Student: The target is a DUF4440 domain-containing protein from Actinomycetes, with this sequence: MPINDAKSLHAAWAERFNAKDLDGMLELFEQDAVFVPQPGAPTTGGETRQALSGFLELGLPINLEVRHLYLAGDVALAVADWSIAGTAADGSQVDMAGTTADVLRRGNDGWKFAIDNPLGTA

The binder starts as: MSEYVARLLERVARRLSREFGPYEYEEEGNTLIYTFRVGRYPVKAGYNEASFLIYVELRGRRTKIAQLNIERRLRRALEEARALQ

A model of the two together, with the target as the first chain:
Amino acid sequence: MPINDAKSLHAAWAERFNAKDLDGMLELFEQDAVFVPQPGAPTTGGETRQALSGFLELGLPINLEVRHLYLAGDVALAVADWSIAGTAADGSQVDMAGTTADVLRRGNDGWKFAIDNPLGTA
Amino acid sequence: MSEYVARLLERVARRLSREFGPYEYEEEGNTLIYTFRVGRYPVKAGYNEASFLIYVELRGRRTKIAQLNIERRLRRALEEARALQ
């Protein structure tokens, strides 16, 4: 289902993350989208899939809330707060949180991430 | 690609080694691991280059963290290990 409102993209993505729907998460990325799992470490394509698979394997939900969204035509800058915390499936503790600097873009198939940068202060 | 995080972890480890003593470095699969032996308990910091996950570990208790926290969390673990003797 296309995302027709830029404000809805993060909630749709979080729902898919929490359902462990990796393919569905990647459908919300542009084909050439950049995902930045750690500051200074941009990924594309198969690297993005591998990074996201690693986060899903933690077995913990994401809390994700858009703080600000700045819309300029077919492009938006989104500032969203997120956290993943608890005891992972392997017994380790997880204490990760950040505030994104995301670039969203409207195309023929709705709004998608062009850049997903979860630790946007880097 | 992930060299930035690997270099940051190495710089942090070198900085803390001046304060807490030497570390041992090893690679296990895709994970770069720095082990400090402060007193009787090892403290480990690891970075998996495939998953981009970072952790700090003391007495077998592993915590996965964001890169922005790595120096703070590793220092805290080293201080805790020193206090435990």

Tutor: All the structures and binding effects here come from computation, not from measurement.

Student: What happens with serine in place of the binder's Phe52?

Tutor: Computed binding goes down. Phe52, on a binder strand, rests against the target's Pro37, Ala41, Thr43 and Ala51. Serine keeps the backbone hydrogen bond to target Gln38, but of that patch it reaches only Pro37. A small polar side chain probably leaves too much of this largely nonpolar surface uncovered.

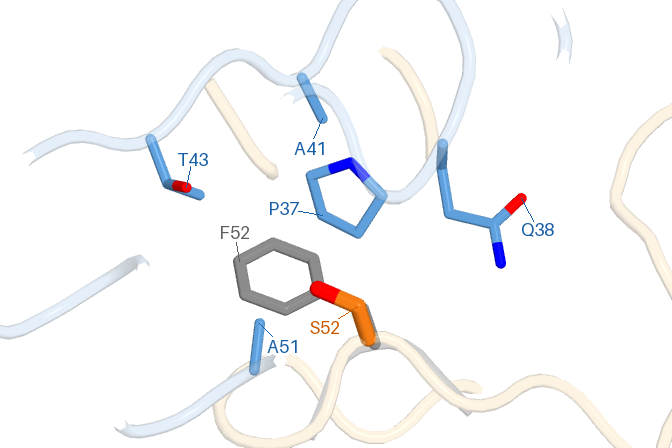
Serine (new, orange) in place of Phe52 (old, gray), with target Pro37, Gln38, Ala41, Thr43 and Ala51 in blue. Each close-up shows one of several predicted models, with close polar atoms joined by dashes; only those that persist from model to model count as bonds in the text.

Student: What about leucine in place of Phe52, threonine in place of Leu53, tyrosine in place of Arg61 and methionine in place of Gln67?

Tutor: The predicted effect is strongly negative, and no reliable bound arrangement emerges. The set removes the Phe52 ring and alters Leu53, which lies against target Phe55, and Gln67, which meets target Gln38 and Pro39. The blame cannot be divided among them.

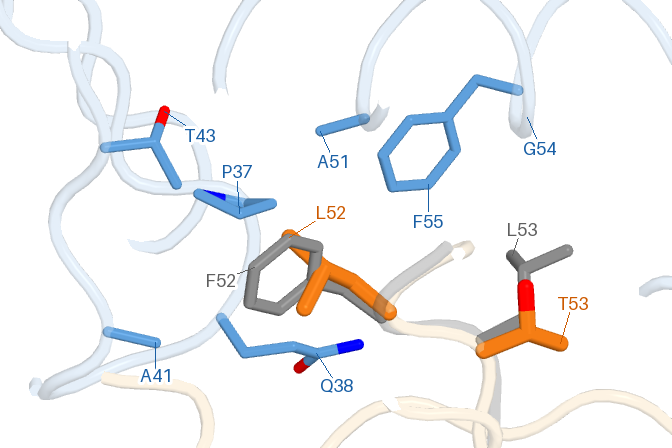
Leucine and threonine in place of Phe52 and Leu53, overlaid on the earlier pose near target Pro37, Ala51 and Phe55.

Student: And valine in place of Ile54, with arginine in place of Gln67?

Tutor: The modelled interaction gets weaker. Valine, like isoleucine, only grazes target Gln38. Arginine still touches target Pro39, but the backbone hydrogen bond to Gln38 disappears, and binder Phe52 slips off target Ala41. Either loss could contribute.

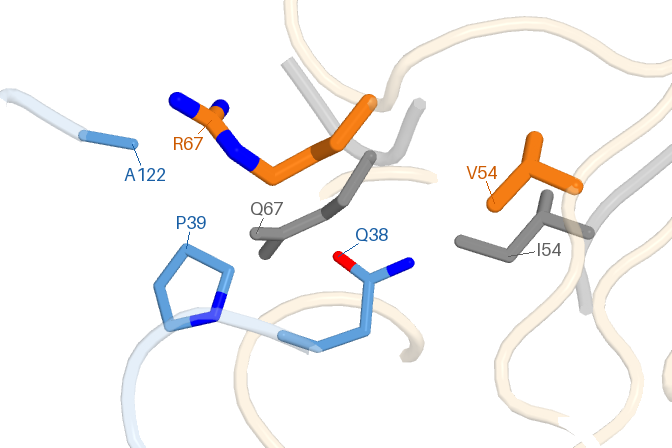
Valine and arginine in place of Ile54 and Gln67, near target Gln38 and Pro39.

Student: Suppose we put tryptophan in place of Tyr4 and methionine in place of Phe52?

Tutor: That is predicted to be very damaging, and the binder's placement becomes uncertain. Tyr4, in the first helix, normally covers target Pro39 and Gly40, so both replacements disturb the grip on the same target loop. Flexible methionine may be a poor substitute for a flat ring, though its effect is not isolated.

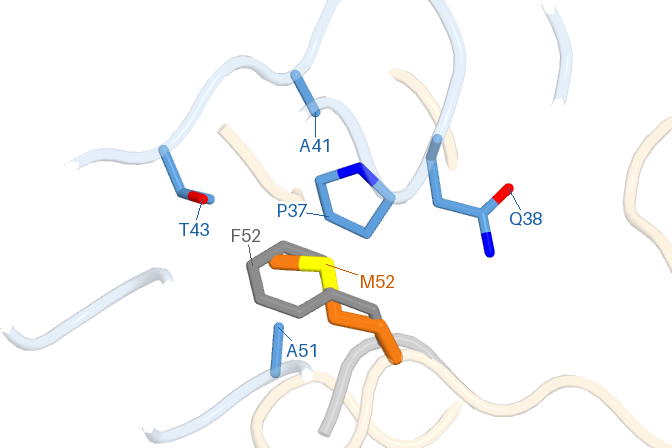
Methionine in place of Phe52, with target Pro37, Gln38, Ala41, Thr43 and Ala51.

Student: How does tyrosine in place of both Leu53 and Ile54 fare?

Tutor: Computed binding falls, with no dependable pose to inspect. The original strand residues sit by target Phe55 and Gln38. Bulky rings on either side of the strand might crowd the fit, but that is only an inference.

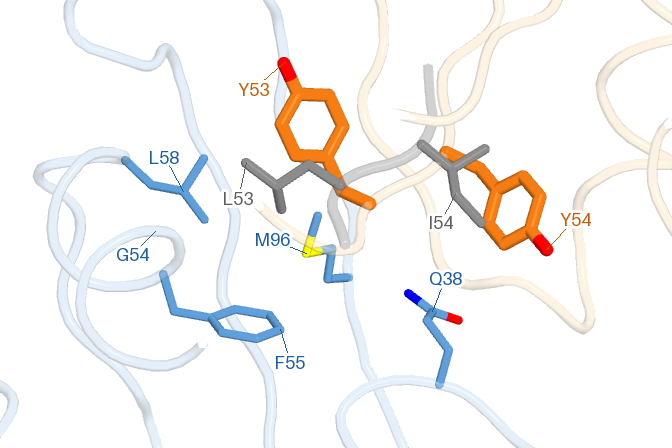
Tyrosines in place of Leu53 and Ile54, near target Gln38, Phe55, Leu58 and Met96.

Student: What does glycine in place of Ser51 do?

Tutor: Its predicted effect is negative, and the pose is again uncertain. The serine only brushes target Ala51 and Phe55, so contacts explain little. Glycine may loosen the binder loop that leads into Phe52.

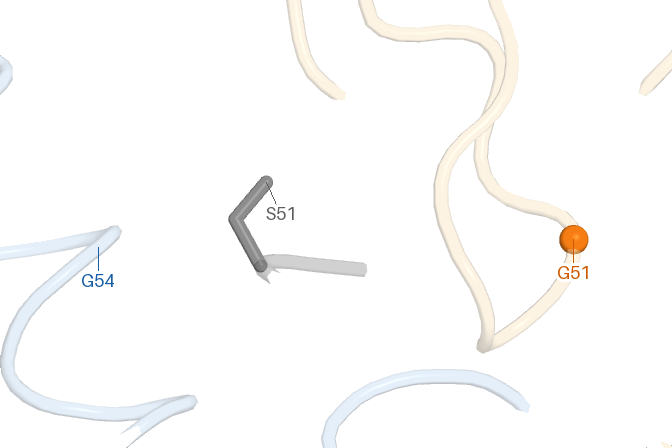
Glycine in place of Ser51, overlaid on the earlier pose near target Gly54.

Student: And tyrosine in place of Arg73?

Tutor: The modelled interaction gets much stronger. Arginine, in the binder's second helix, forms a salt bridge with target Asp95. Tyrosine hydrogen-bonds to that aspartate and also lies against it, which suggests that a close polar fit counts for more here than charge. Elsewhere, binder Leu53 gains target Met96, and binder Tyr47 and Phe52 gain target Gln38, although Gln67 loses its hydrogen bond there. This design becomes the current lead.

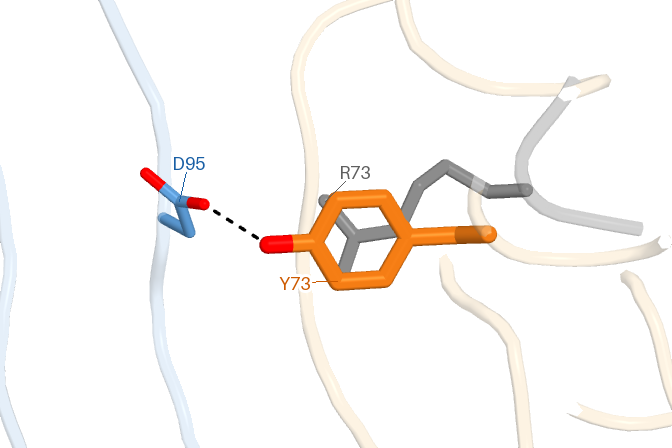
Tyrosine in place of Arg73, beside target Asp95.

Student: Building on that, what about methionine in place of Ile54?

Tutor: It is predicted to be damaging. Isoleucine's light touch on target Gln38 gives way to no lasting contact. That seems a small loss, so it may also matter that branched isoleucine suits a strand well.

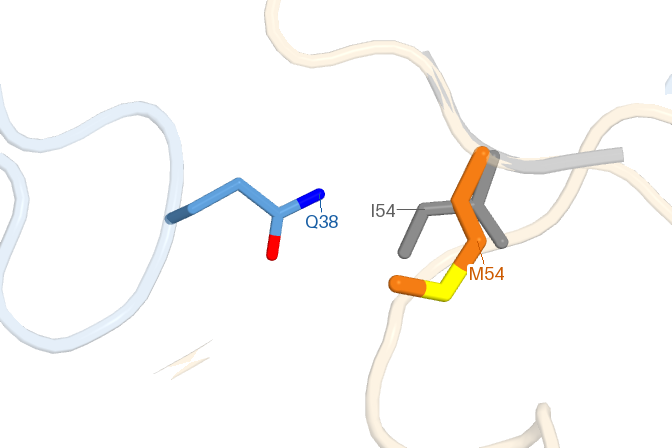
Methionine in place of Ile54, near target Gln38.

Student: And tyrosine in place of Ala77?

Tutor: Computed binding drops. Neither side chain makes steady contact with the target from this spot on the second helix. Binder Tyr47 loses its contact with target Gln38, but the cause of the decline is unclear.

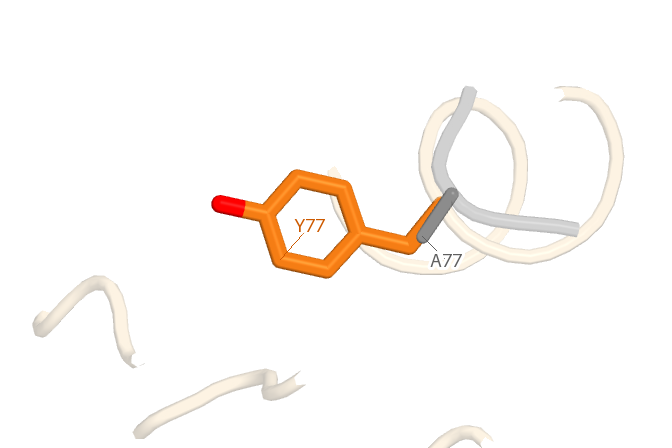
Tyrosine in place of Ala77, with no target residue close enough to draw.

Student: What comes of tyrosine in place of Arg62, with arginine in place of Tyr73?

Tutor: The modelled interaction is far weaker than the current lead's, and no pose can be trusted. Arg62 had touched target Ser92 while pairing its backbone with target Gln93. Undoing the helpful Tyr73 replacement probably contributes, so this says little about position 62 alone.

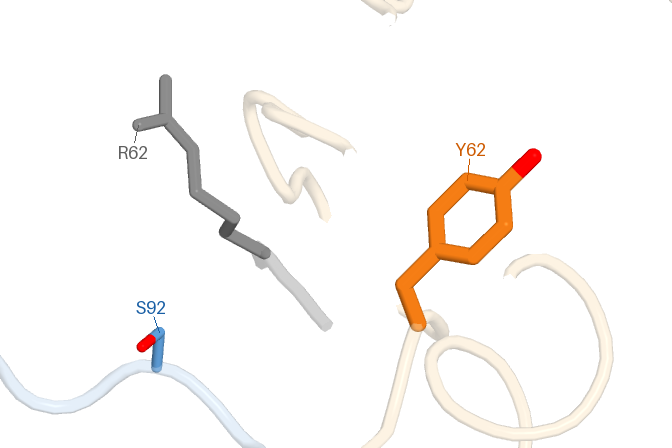
Tyrosine in place of Arg62, overlaid on the earlier pose near target Ser92.

Student: Take glutamine in place of Tyr47, asparagine in place of Ser51, tyrosine in place of Leu53 and leucine in place of Ala66.

Tutor: Together they are predicted to be highly damaging. Leucine does reach target Trp82 and Met96, and the new tyrosine trades target Phe55 for Leu58. However, glutamine gives up target Gln38, asparagine makes only glancing contacts, and binder Phe52 leaves target Ala41 and Thr43. Those losses may outweigh the new packing.

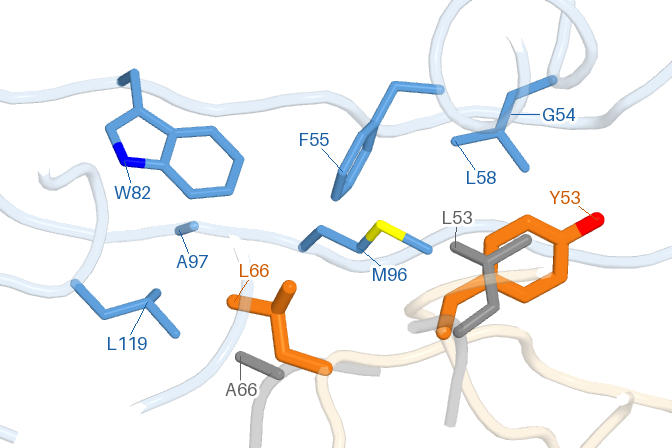
Leucine and tyrosine in place of Ala66 and Leu53, near target Phe55, Leu58, Trp82 and Met96.

Student: What about just leucine in place of Tyr4?

Tutor: Computed binding goes down sharply. Leucine touches target Gly40 but abandons Pro39, while binder Tyr47 and Phe52 lose their packing on target Gln38. Aromatic rings often sit well against proline, and leucine probably cannot reproduce that fit.

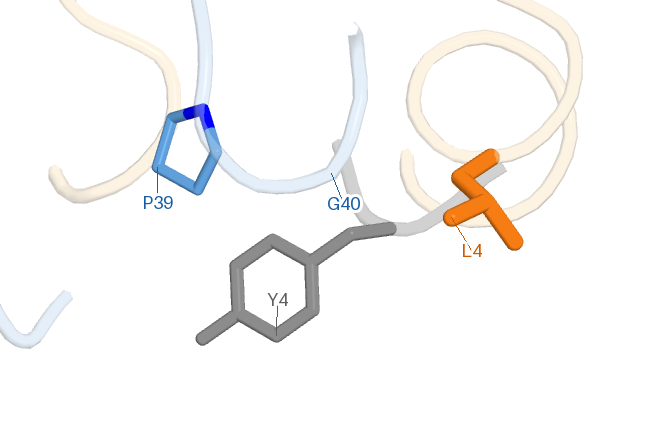
Leucine in place of Tyr4, beside target Pro39 and Gly40.

Student: And glycine in place of Met1, with valine in place of Leu68?

Tutor: The predicted effect is positive, so both join the current lead. Glycine, like methionine, hardly meets the target, and valine only skims target Ala122, where leucine had no steady contact. Binder Ser2 gains a hydrogen bond to the backbone of target Pro39. A trimmer chain end may settle closer, but neither replacement can take the credit alone.

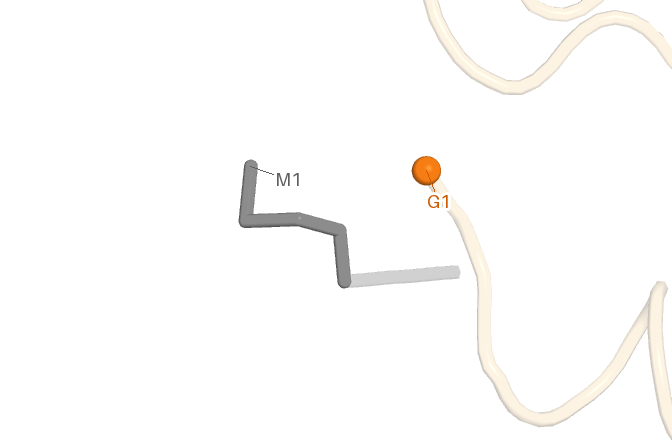
Glycine in place of Met1, with the old binder overlaid on the new pose and no target residue near enough to draw.

Student: How about valine in place of Leu53 and glutamate in place of Arg62?

Tutor: The modelled interaction weakens. The shorter valine loses target Phe55 and Met96. Glutamate preserves the backbone pairing with target Gln93 but brings a negative charge near target Asp90. Lost packing and repulsion are both plausible causes.

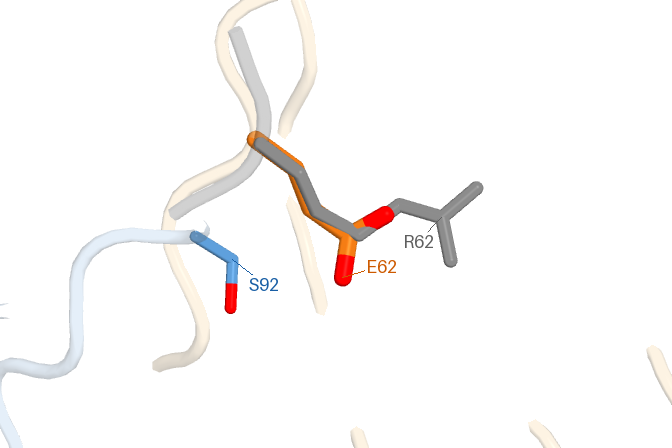
Glutamate in place of Arg62, beside target Ser92.

Student: What if threonine goes in place of Tyr73?

Tutor: The predicted effect is heavily negative. The hydrogen bond and packing with target Asp95 both vanish. Threonine also carries a hydroxyl, but apparently holds it too close to the helix to reach the aspartate.

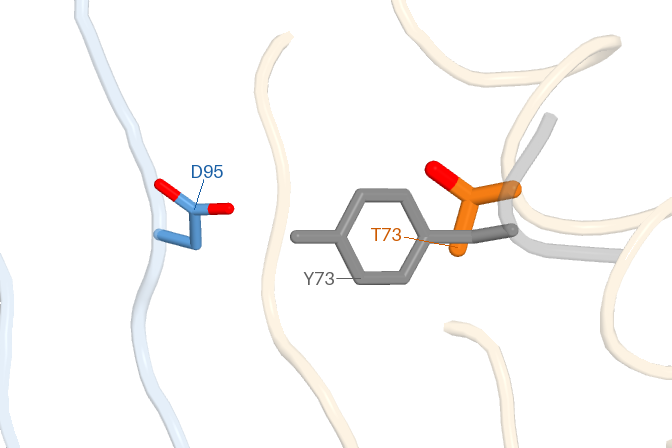
Threonine in place of Tyr73, near target Asp95.

Student: Consider threonine in place of Ser51, glutamate in place of Arg61, tyrosine in place of Lys64 and methionine in place of Ala66.

Tutor: This set is predicted to be advantageous, and all of it is carried into the current lead. Alanine had hardly touched the target, whereas methionine nestles against its Trp82, Met96 and Leu119. Tyrosine gives up lysine's salt bridge to target Asp90, but lies on Leu58, Ser92 and Val94 and keeps the backbone bonds to Gln93 and Asp95. Threonine meets target Gly54, while glutamate only brushes Gln93. Fuller coverage of nonpolar surface is a likely reason, though no single replacement is isolated.

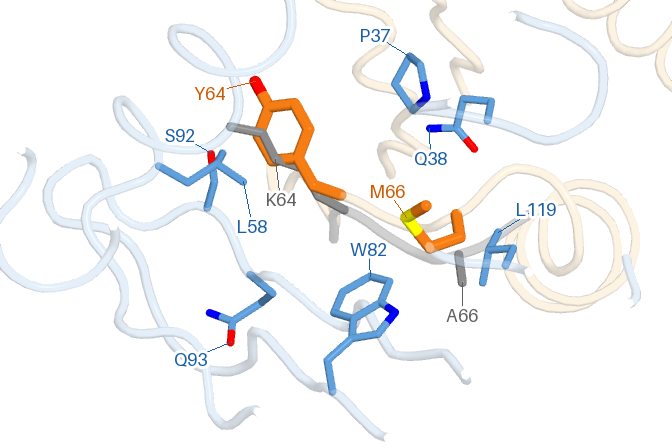
Tyrosine and methionine in place of Lys64 and Ala66, near target Leu58, Trp82, Ser92 and Leu119.

Student: What follows from tyrosine in place of Ile54, lysine in place of Arg62, methionine in place of Gln67 and glutamate in place of Tyr73?

Tutor: Computed binding falls steeply. Positions 54 and 62 keep their contacts, but methionine loses glutamine's hydrogen bond to the backbone of target Pro39. Glutamate makes no steady contact and would be expected to repel target Asp95. Binder Ser2 and Tyr4 also come off the target loop, so several causes are possible.

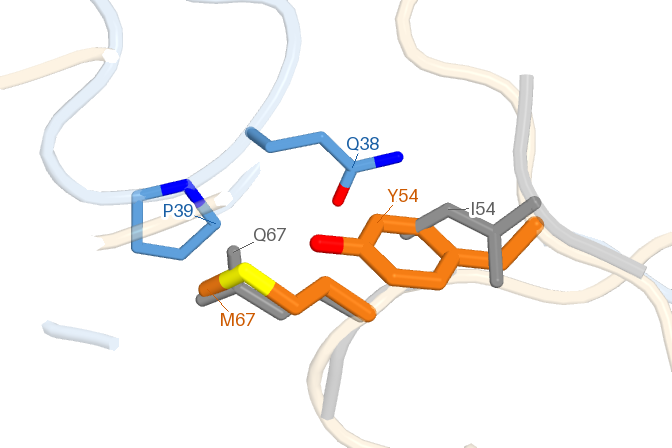
Methionine and tyrosine in place of Gln67 and Ile54, beside target Gln38 and Pro39.

Student: And arginine in place of Ser2, methionine in place of Arg62, histidine in place of Thr63 and glutamate in place of Gln67?

Tutor: These are predicted to be tolerated, with essentially no change, so the current lead stays. Arginine adds a salt bridge to target Glu47 and hydrogen bonds to the backbone at Gly40 and Pro42. Methionine and histidine maintain the contacts with target Gln93. Glutamate loses glutamine's hydrogen bonds, and binder Met66 lets go of target Leu119. Gains and losses may cancel.

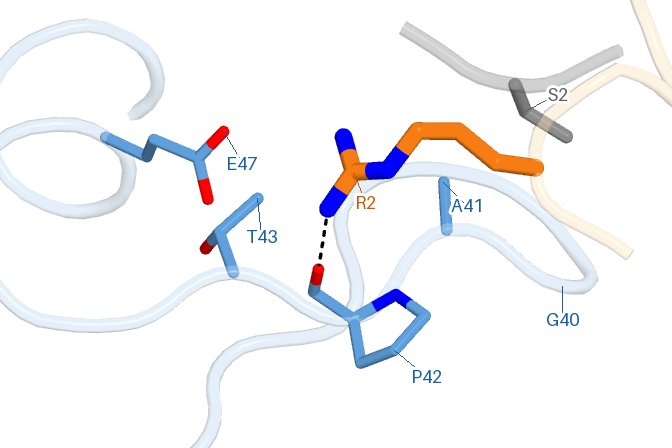
Arginine in place of Ser2, with the old binder overlaid on the new pose near target Gly40, Pro42 and Glu47.

Student: What about tyrosine in place of Phe52, lysine in place of Ile54, glutamate in place of Arg62 and phenylalanine in place of Met66?

Tutor: The modelled interaction gets much weaker, with no credible pose. The set adds a hydroxyl at the target's Pro37 patch, a charge by its Gln38, an acid near its Asp90 and a rigid ring by its Trp82. Any of these could fit badly.

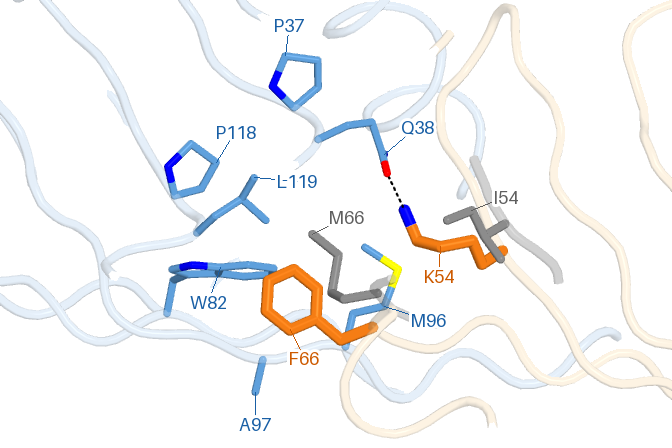
Phenylalanine and lysine in place of Met66 and Ile54, near target Gln38, Trp82, Met96 and Leu119.

Student: Which design is best overall?

Tutor: The one from the step that introduces Tyr64 and Met66, which also carries Gly1, Thr51, Glu61, Val68 and Tyr73. Its modelled interface is confident, and its predicted binding is far stronger than at the start. Its sequence is: GSEYVARLLERVARRLSREFGPYEYEEEGNTLIYTFRVGRYPVKAGYNEATFLIYVELRGERTYIMQVNIERYLRRALEEARALQ

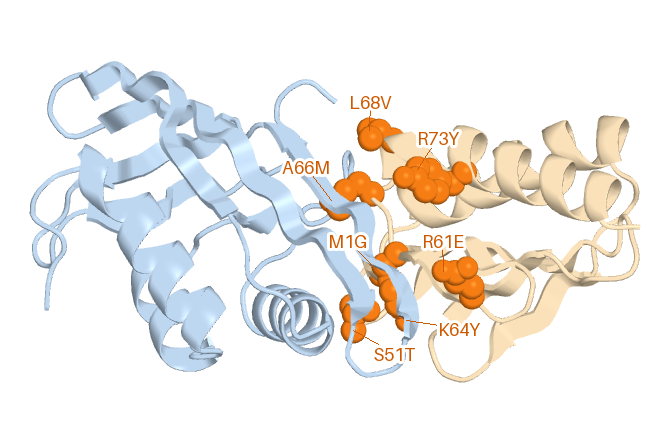
The final complex, with the target pale blue, the binder pale orange and side chains that differ from the start as orange spheres.

Student: So what does this target want from a binder?

Tutor: The predictions favor aromatic cover for the target loop from Pro37 to Thr43, supplied by binder Phe52 and Tyr4, with Ile54 and the hydrogen-bonding Gln67 alongside. They favor a binder strand that pairs through positions 62 and 64 with the backbone of target Gln93 and Asp95. At position 73, tyrosine, long enough to hydrogen-bond to Asp95, does better than arginine or threonine.

With less certainty, since the evidence comes from combined replacements, they favor leucine at 53 against target Phe55 and Leu58, tyrosine at 64 over Leu58 and Val94, and methionine at 66 against Trp82, Met96 and Leu119. They argue against smaller side chains at binder positions 4, 52 and 73, glycine at 51, bulk at 77 and, more tentatively, acidic residues facing the target's Asp90 or Asp95.